An antibody that binds the glutaredoxin domain-containing protein from Caudoviricetes at this largely helical site faces a mixed chemical problem. Leucine, valine and phenylalanine side chains lie among lysines, an arginine and other polar groups. Burying a nonpolar surface generally pays, whereas stripping water from a polar one is costly unless the binder supplies a new partner.

Target sequence: MVKVYSKYNCKNCKQVKRLLKFSEIDYVEINVEDNEEAFKYVKEELGFSNLPVIVAQDVEPFEFNSIKVNEFVKSHAHG

Starting antibody Fv: VH: QVQLVQSGAEVKKPGASVKVSCKASGYSFDIDYIHWVRQAPGQGLEWMGYIFVENGYAKYNEKFRGKATMTSDTSASTAYMELSSLRSDDTAVYYCARLNVFLLSLAYWGQGTTVTVSS VL: DIVMTQSPSTLSASVGDRVTITCKASQDIDNYLAWYQQKPGKAPKLLISDASDLDSGVPSRFSGSGSGTEFTLTISSLQPDDFATYFCQQVFSLPATFGQGTKLEIK

Predicted structure:
Amino acid sequence: MVKVYSKYNCKNCKQVKRLLKFSEIDYVEINVEDNEEAFKYVKEELGFSNLPVIVAQDVEPFEFNSIKVNEFVKSHAHG
Amino acid sequence: QVQLVQSGAEVKKPGASVKVSCKASGYSFDIDYIHWVRQAPGQGLEWMGYIFVENGYAKYNEKFRGKATMTSDTSASTAYMELSSLRSDDTAVYYCARLNVFLLSLAYWGQGTTVTVSS
Amino acid sequence: DIVMTQSPSTLSASVGDRVTITCKASQDIDNYLAWYQQKPGKAPKLLISDASDLDSGVPSRFSGSGSGTEFTLTISSLQPDDFATYFCQQVFSLPATFGQGTKLEIK
Repeated sequence: MVKVYSKYNCKNCKQVKRLLKFSEIDYVEINVEDNEEAFKYVKEELGFSNLPVIVAQDVEPFEFNSIKVNEFVKSHAHG
Repeated sequence: QVQLVQSGAEVKKPGASVKVSCKASGYSFDIDYIHWVRQAPGQGLEWMGYIFVENGYAKYNEKFRGKATMTSDTSASTAYMELSSLRSDDTAVYYCARLNVFLLSLAYWGQGTTVTVSS
Repeated sequence: DIVMTQSPSTLSASVGDRVTITCKASQDIDNYLAWYQQKPGKAPKLLISDASDLDSGVPSRFSGSGSGTEFTLTISSLQPDDFATYFCQQVFSLPATFGQGTKLEIK
């Protein structure tokens, strides 16, 4: 299960979601502006400030970083 | 910086096949979606499909299913497109282009390969 | 398939003019639209992504706008280097279709 933590009006969130869909990587979106518990998890537990944040099994959670997004997609795309 | 260099022009007879290559240079560990676009003489651009070079997964425009076969050689950073059973209306310039995955737009283009099919 | 219709097919204008090229999608494509410029004998060149975001190195006289089904490419002050054919492309769903092109002739 891939989780994408996002917010409204977030260009990087939109771009990462488009890339995941294009790469046929199923995900669940969690908007932190609509979910106080998710906001606290991302900010306080994970310590991240840059959306989107990707959480998936067998990888360390990461905040937006183009290199990490690319590596994640290469290992999960179409397969 | 990324450069895409395509193989040279081809002249073929109807019924033959042709294989066009598209070699990426200037490196990247970025995601390699190579798209193929054709342009018949005096006409617009037509999307043919893409290949994900990393594992060879290809997605085709249904119009070209059975006509085009896309493959890749990851170690050579090269994508290929083979056109089979050529007809005169396959005469076109064939471009490869690399997707900028964050913009979902074709940011880098090869120079084009002219394929001419004449009897 | 999503059909992209450009208008006009040919546009004649003088250096210094403001020109507008329109691209209409057969269904809602959000802002998933790119614009390309193509000069004779050359590969297309990306100008704009996401309907309005200028690609690096593209002159600021180019701008894009729109969302949903109607989009425009505007050149605020036409230069001699701008005569070319312009294509839009939707990248909302596959096949990633192009518009038929608009040939911009200077004069």

Residues are numbered sequentially along each chain, and those of the antibody are marked VH or VL. The structures and binding effects described here all come from computation, not from measurement. Each mutant is compared with the reference, the best design up to that point, which is initially the starting Fv.

## Mutant 1: VH I31M

The swap VH I31M, in CDR-H1, is predicted to be harmful. In the reference, isoleucine rests against target L19, N70 and V73. The mutant cannot be placed reliably on the target, so its contacts are unknown. Methionine is also nonpolar, but its longer, more flexible chain may be costlier to hold in place.

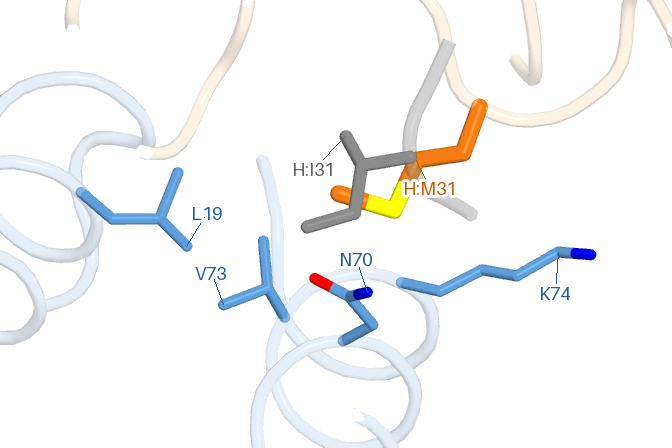
VH I31M is shown with the old side chain in gray, the new one in orange, and target L19, N70, V73 and K74 in blue. In every panel, a dashed line is a polar contact in that particular model; the text goes by what most predictions agree on, which may be fewer bonds.

## Mutant 2: VH Y57N

Predicted affinity is lower with VH Y57N. This CDR-H2 tyrosine hydrogen-bonds to target E24 and lies against target H78. No dependable pose emerges with asparagine, which is plausibly too short to serve both partners.

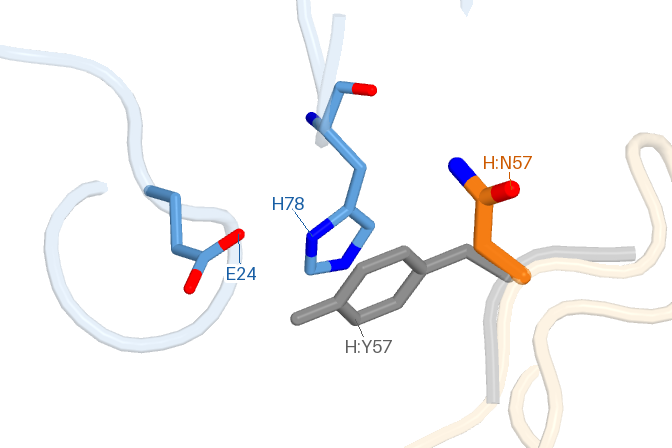
VH Y57N is overlaid on the reference pose beside target E24 and H78.

## Mutant 3: VH F29W

VH F29W, in CDR-H1, is predicted to be harmless but brings no advantage, so it is not kept. Neither ring makes a consistent contact with the target. VH Y33 gains some packing against target S23 and H78, without appreciable effect on the outcome.

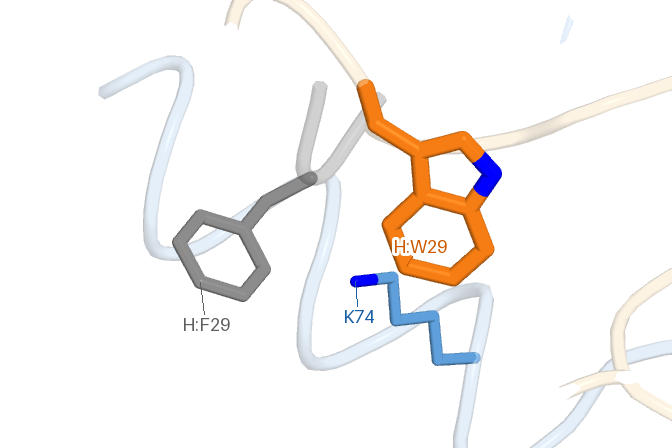
VH F29W appears near target K74, with the reference antibody overlaid on the mutant's pose.

## Mutant 4: VH Y33F

The calculation disfavors VH Y33F. This CDR-H1 tyrosine leans on target F22 and hydrogen-bonds to target S23 and H78. The mutant's placement is uncertain, but phenylalanine differs only in lacking the hydroxyl, which suggests that the polar bonds matter.

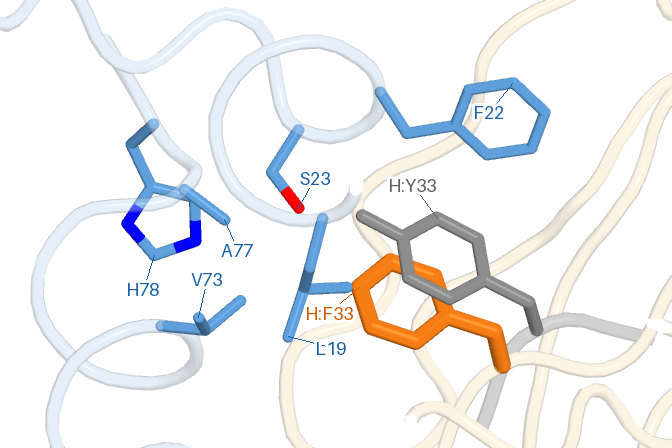
VH Y33F is drawn among target L19, F22, S23, V73, A77 and H78.

## Mutant 5: VH I31P

With VH I31P, predicted affinity is much higher, and this mutant becomes the reference. Proline keeps isoleucine's contacts with target N70 and V73 and trades target L19 for K74. Elsewhere, VH Y33 settles against target H78 and VH Y57 against target E24.

Proline's ring restricts the backbone and offers a compact nonpolar surface. Given the opposite result with flexible methionine, a reasonable inference is that it holds CDR-H1 in a shape suited to the target helix.

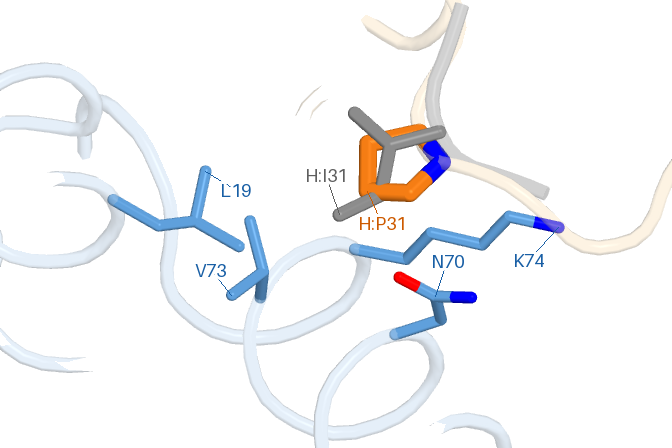
VH I31P is shown with target L19, N70, V73 and K74.

## Mutant 6: VH F29T

VH F29T leaves predicted affinity essentially unchanged, and the reference stands. In the current reference, VH F29 hydrogen-bonds to target K74 through its backbone, and threonine does the same. A main-chain bond needs no particular side chain, which fits the tolerance of both tryptophan and threonine here.

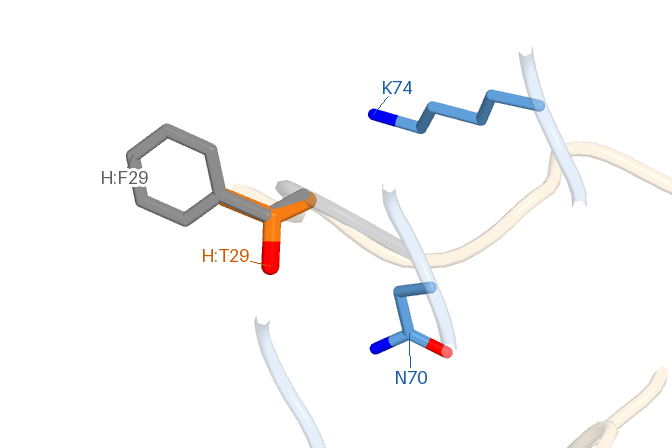
VH F29T is drawn beside target N70 and K74.

## Mutant 7: VH Y33F on the proline background

Made in the presence of VH P31, the swap VH Y33F is predicted to be very harmful. The reference tyrosine hydrogen-bonds to target S23 and H78 and also presses against that histidine. Phenylalanine again yields no trustworthy pose. A loss on both backgrounds strengthens the case for the hydroxyl.

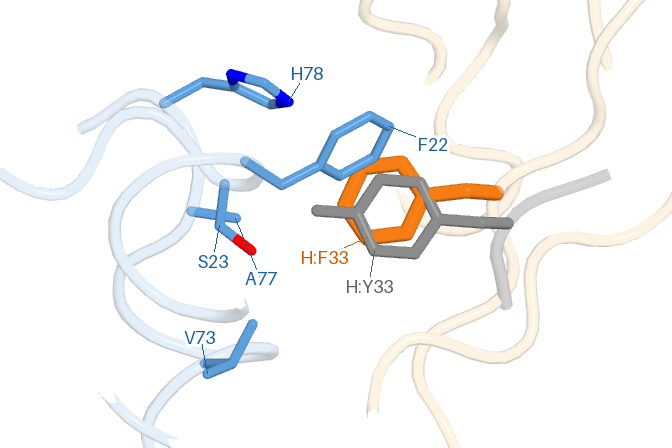
VH Y33F appears with target F22, S23, V73, A77 and H78.

## Mutant 8: VH D30Y

VH D30Y is far inferior by the score. The CDR-H1 aspartate hydrogen-bonds to target N70, whereas tyrosine only grazes target N70 and K74. VL Y32 also loses its contact with target K14. The bulky ring probably cannot reproduce the geometry of a short carboxylate meeting an amide.

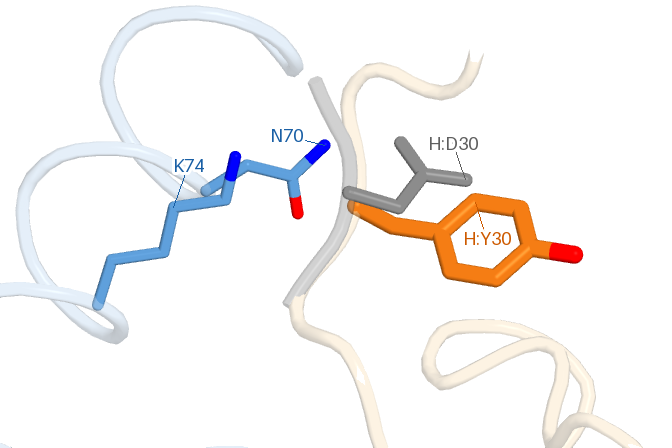
VH D30Y is shown next to target N70 and K74.

## Mutant 9: VH Y50H

Predicted affinity is much lower for VH Y50H, in CDR-H2. Tyrosine sits against target H78 in the reference, while the mutant has no reliably modelled position. The smaller, more polar imidazole may fill this space poorly, though there are no new contacts to confirm it.

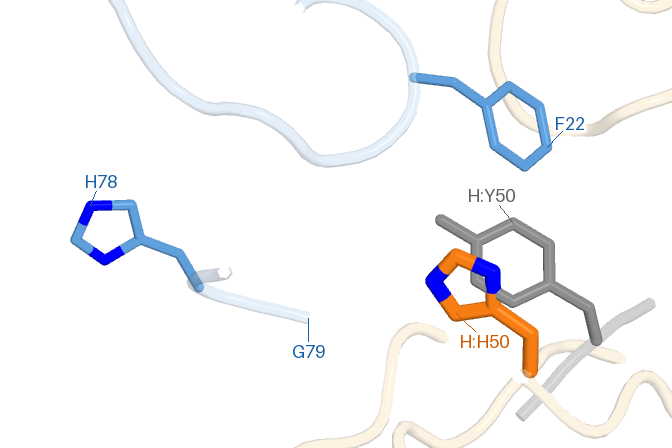
VH Y50H is drawn with target F22, H78 and G79.

## Mutant 10: VL Y32E

The CDR-L1 swap VL Y32E is predicted to be helpful and joins VH I31P in the reference. Tyrosine lies along target K14 and R18, whereas glutamate forms a salt bridge with that arginine. VH N55 also gains a hydrogen bond to the backbone of target A77. The benefit likely comes from answering a positive patch with a negative charge, which the neutral ring cannot do.

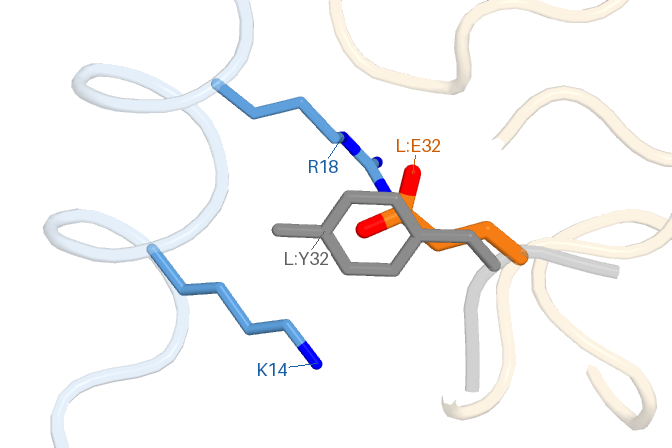
VL Y32E appears beside target K14 and R18.

## Mutant 11: VL D53E

The calculation is indifferent to VL D53E, so aspartate stays. Either acid at this CDR-L2 position forms a salt bridge with target K11. The flexible lysine can presumably accommodate the extra methylene group.

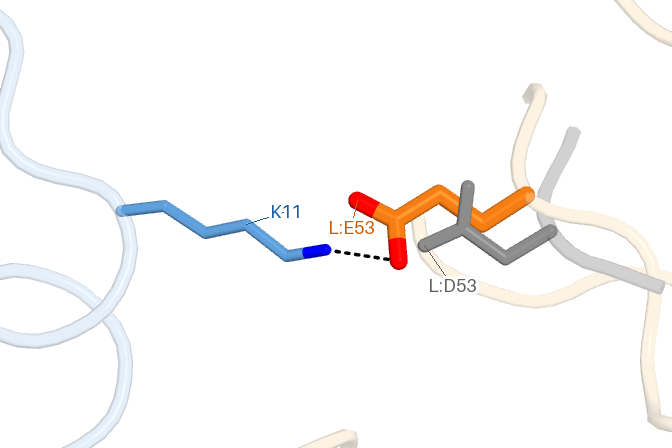
VL D53E is shown with target K11.

## Mutant 12: VH Y33W

By the score, VH Y33W is inferior to the reference. Tryptophan retains tyrosine's packing against target F22 and H78 and spreads onto target L19, S23, V73 and A77. It still hydrogen-bonds to target H78, but no longer to S23. The broader contact apparently fails to repay the missing bond or the cost of fitting a larger ring.

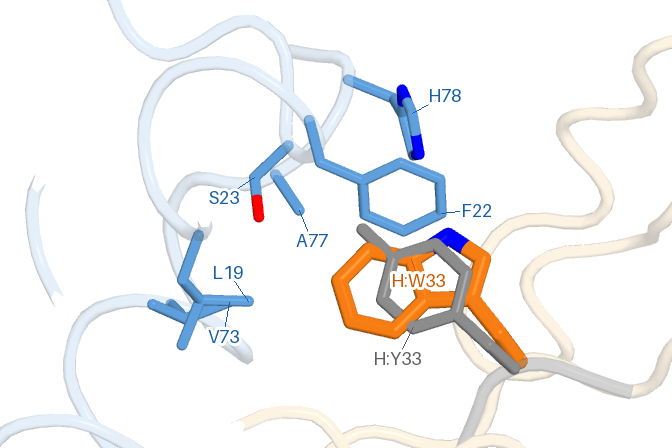
VH Y33W is drawn among target L19, F22, S23, V73, A77 and H78.

## Mutant 13: VH Y33L

VH Y33L is strongly disfavored by the calculation. Leucine has no lasting hold on the target, giving up tyrosine's interactions with target F22, S23 and H78. Its surroundings shift too: VH H35 and Y50 gain contacts with target F22, VH F52 moves from target H78 to V73, and CDR-H3 loses contacts with target R18 and F22. Taken together, the swaps at this position suggest a need for both tyrosine's shape and its hydroxyl.

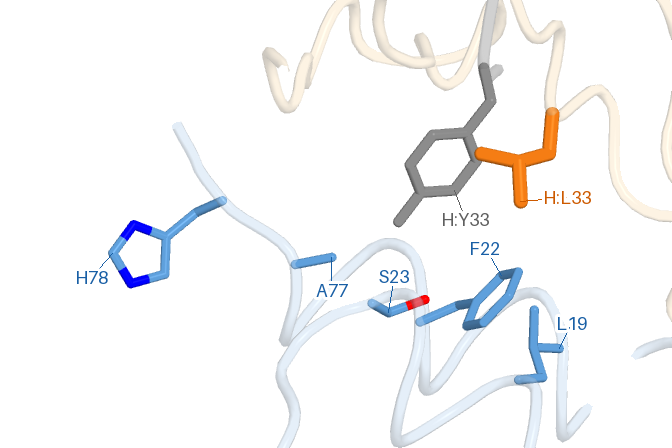
VH Y33L appears with target L19, F22, S23, A77 and H78.

## Mutant 14: VH L103Y

VH L103Y, in CDR-H3, is superior by the score and is carried into the reference. Leucine only brushes target Q15 and R18, while tyrosine hydrogen-bonds to target K11. VL E32 adds packing against target R18, although the bond from VH N55 to target A77 disappears. A longer side chain with a polar tip seems better matched to this polar stretch of helix.

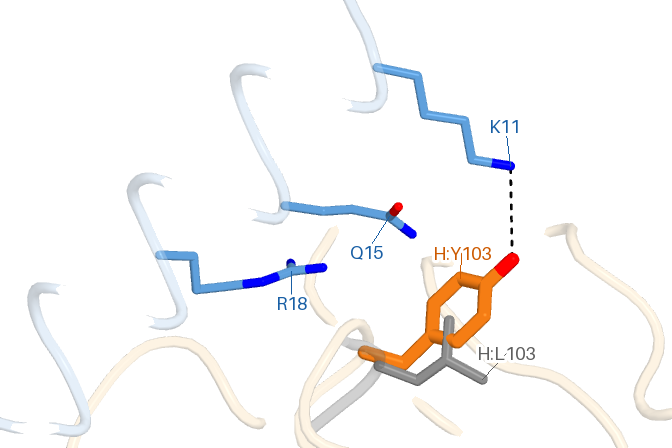
VH L103Y is shown beside target K11, Q15 and R18.

## Mutant 15: VH Y103P

The swap VH Y103P gives much lower predicted affinity. The hydrogen bond to target K11 is gone, and proline scarcely reaches target Q15. Neighboring VH F102 loses its backbone bond to target R18. Its new contacts with target V16 and F64, and a bond from VL D50 to target Q15, do not compensate. Here proline's rigidity may impose an unsuitable loop shape, besides removing a polar partner.

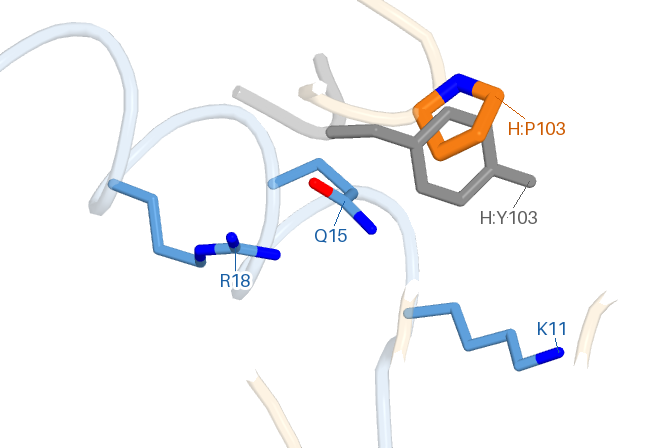
VH Y103P is drawn with target K11, Q15 and R18.

## Mutant 16: VH F52N

VH F52N is predicted to be severely harmful. The CDR-H2 phenylalanine covers target A77 and H78, but asparagine makes only glancing contact with the alanine. VH Y33 and Y50 also lose their hold on target H78, suggesting that the ring supports a whole aromatic cluster around this histidine.

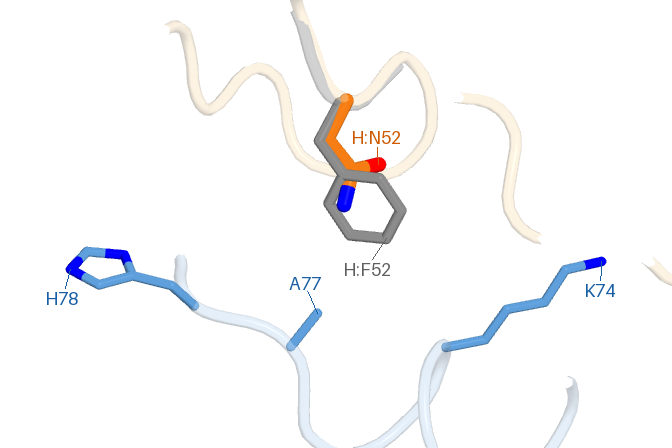
VH F52N appears next to target K74, A77 and H78.

## What the target wants from a binder

The best design of the series carries VH I31P/L103Y and VL Y32E. Its predicted affinity is much higher than that of the starting Fv, and its interface is modelled with confidence.

Final sequence: VH: QVQLVQSGAEVKKPGASVKVSCKASGYSFDPDYIHWVRQAPGQGLEWMGYIFVENGYAKYNEKFRGKATMTSDTSASTAYMELSSLRSDDTAVYYCARLNVFYLSLAYWGQGTTVTVSS VL: DIVMTQSPSTLSASVGDRVTITCKASQDIDNELAWYQQKPGKAPKLLISDASDLDSGVPSRFSGSGSGTEFTLTISSLQPDDFATYFCQQVFSLPATFGQGTKLEIK

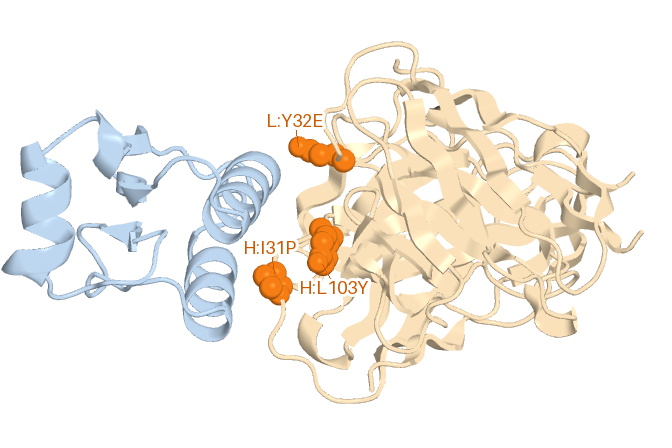
The final complex is shown with the target in pale blue, the antibody in pale orange, and the side chains from VH I31P/L103Y and VL Y32E as orange spheres.

The predictions favor an aromatic core in which VH Y33, Y50, F52 and Y57 gather around target H78 and extend to target F22, S23, E24 and A77. At VH position 33, tyrosine, bonding to both target S23 and H78, outranks every alternative tried. Against the target helix bearing N70, V73 and K74, the preference is for a short hydrogen-bond acceptor at VH position 30 and a compact, rigid proline at 31.

The basic patch of target K11, K14 and R18 is predicted to suit polar and acidic partners: tyrosine at VH position 103 and glutamate at VL position 32, alongside the salt bridges from VL D30, D50 and D53. Either acid serves at VL position 53, and VH position 29 tolerates both larger and smaller side chains.

The calculations argue against shrinking the core aromatics, removing the hydroxyl of VH Y33, exchanging a hydrogen bond for bulk at VH position 30 or 33, and placing methionine at VH position 31 or proline at VH position 103.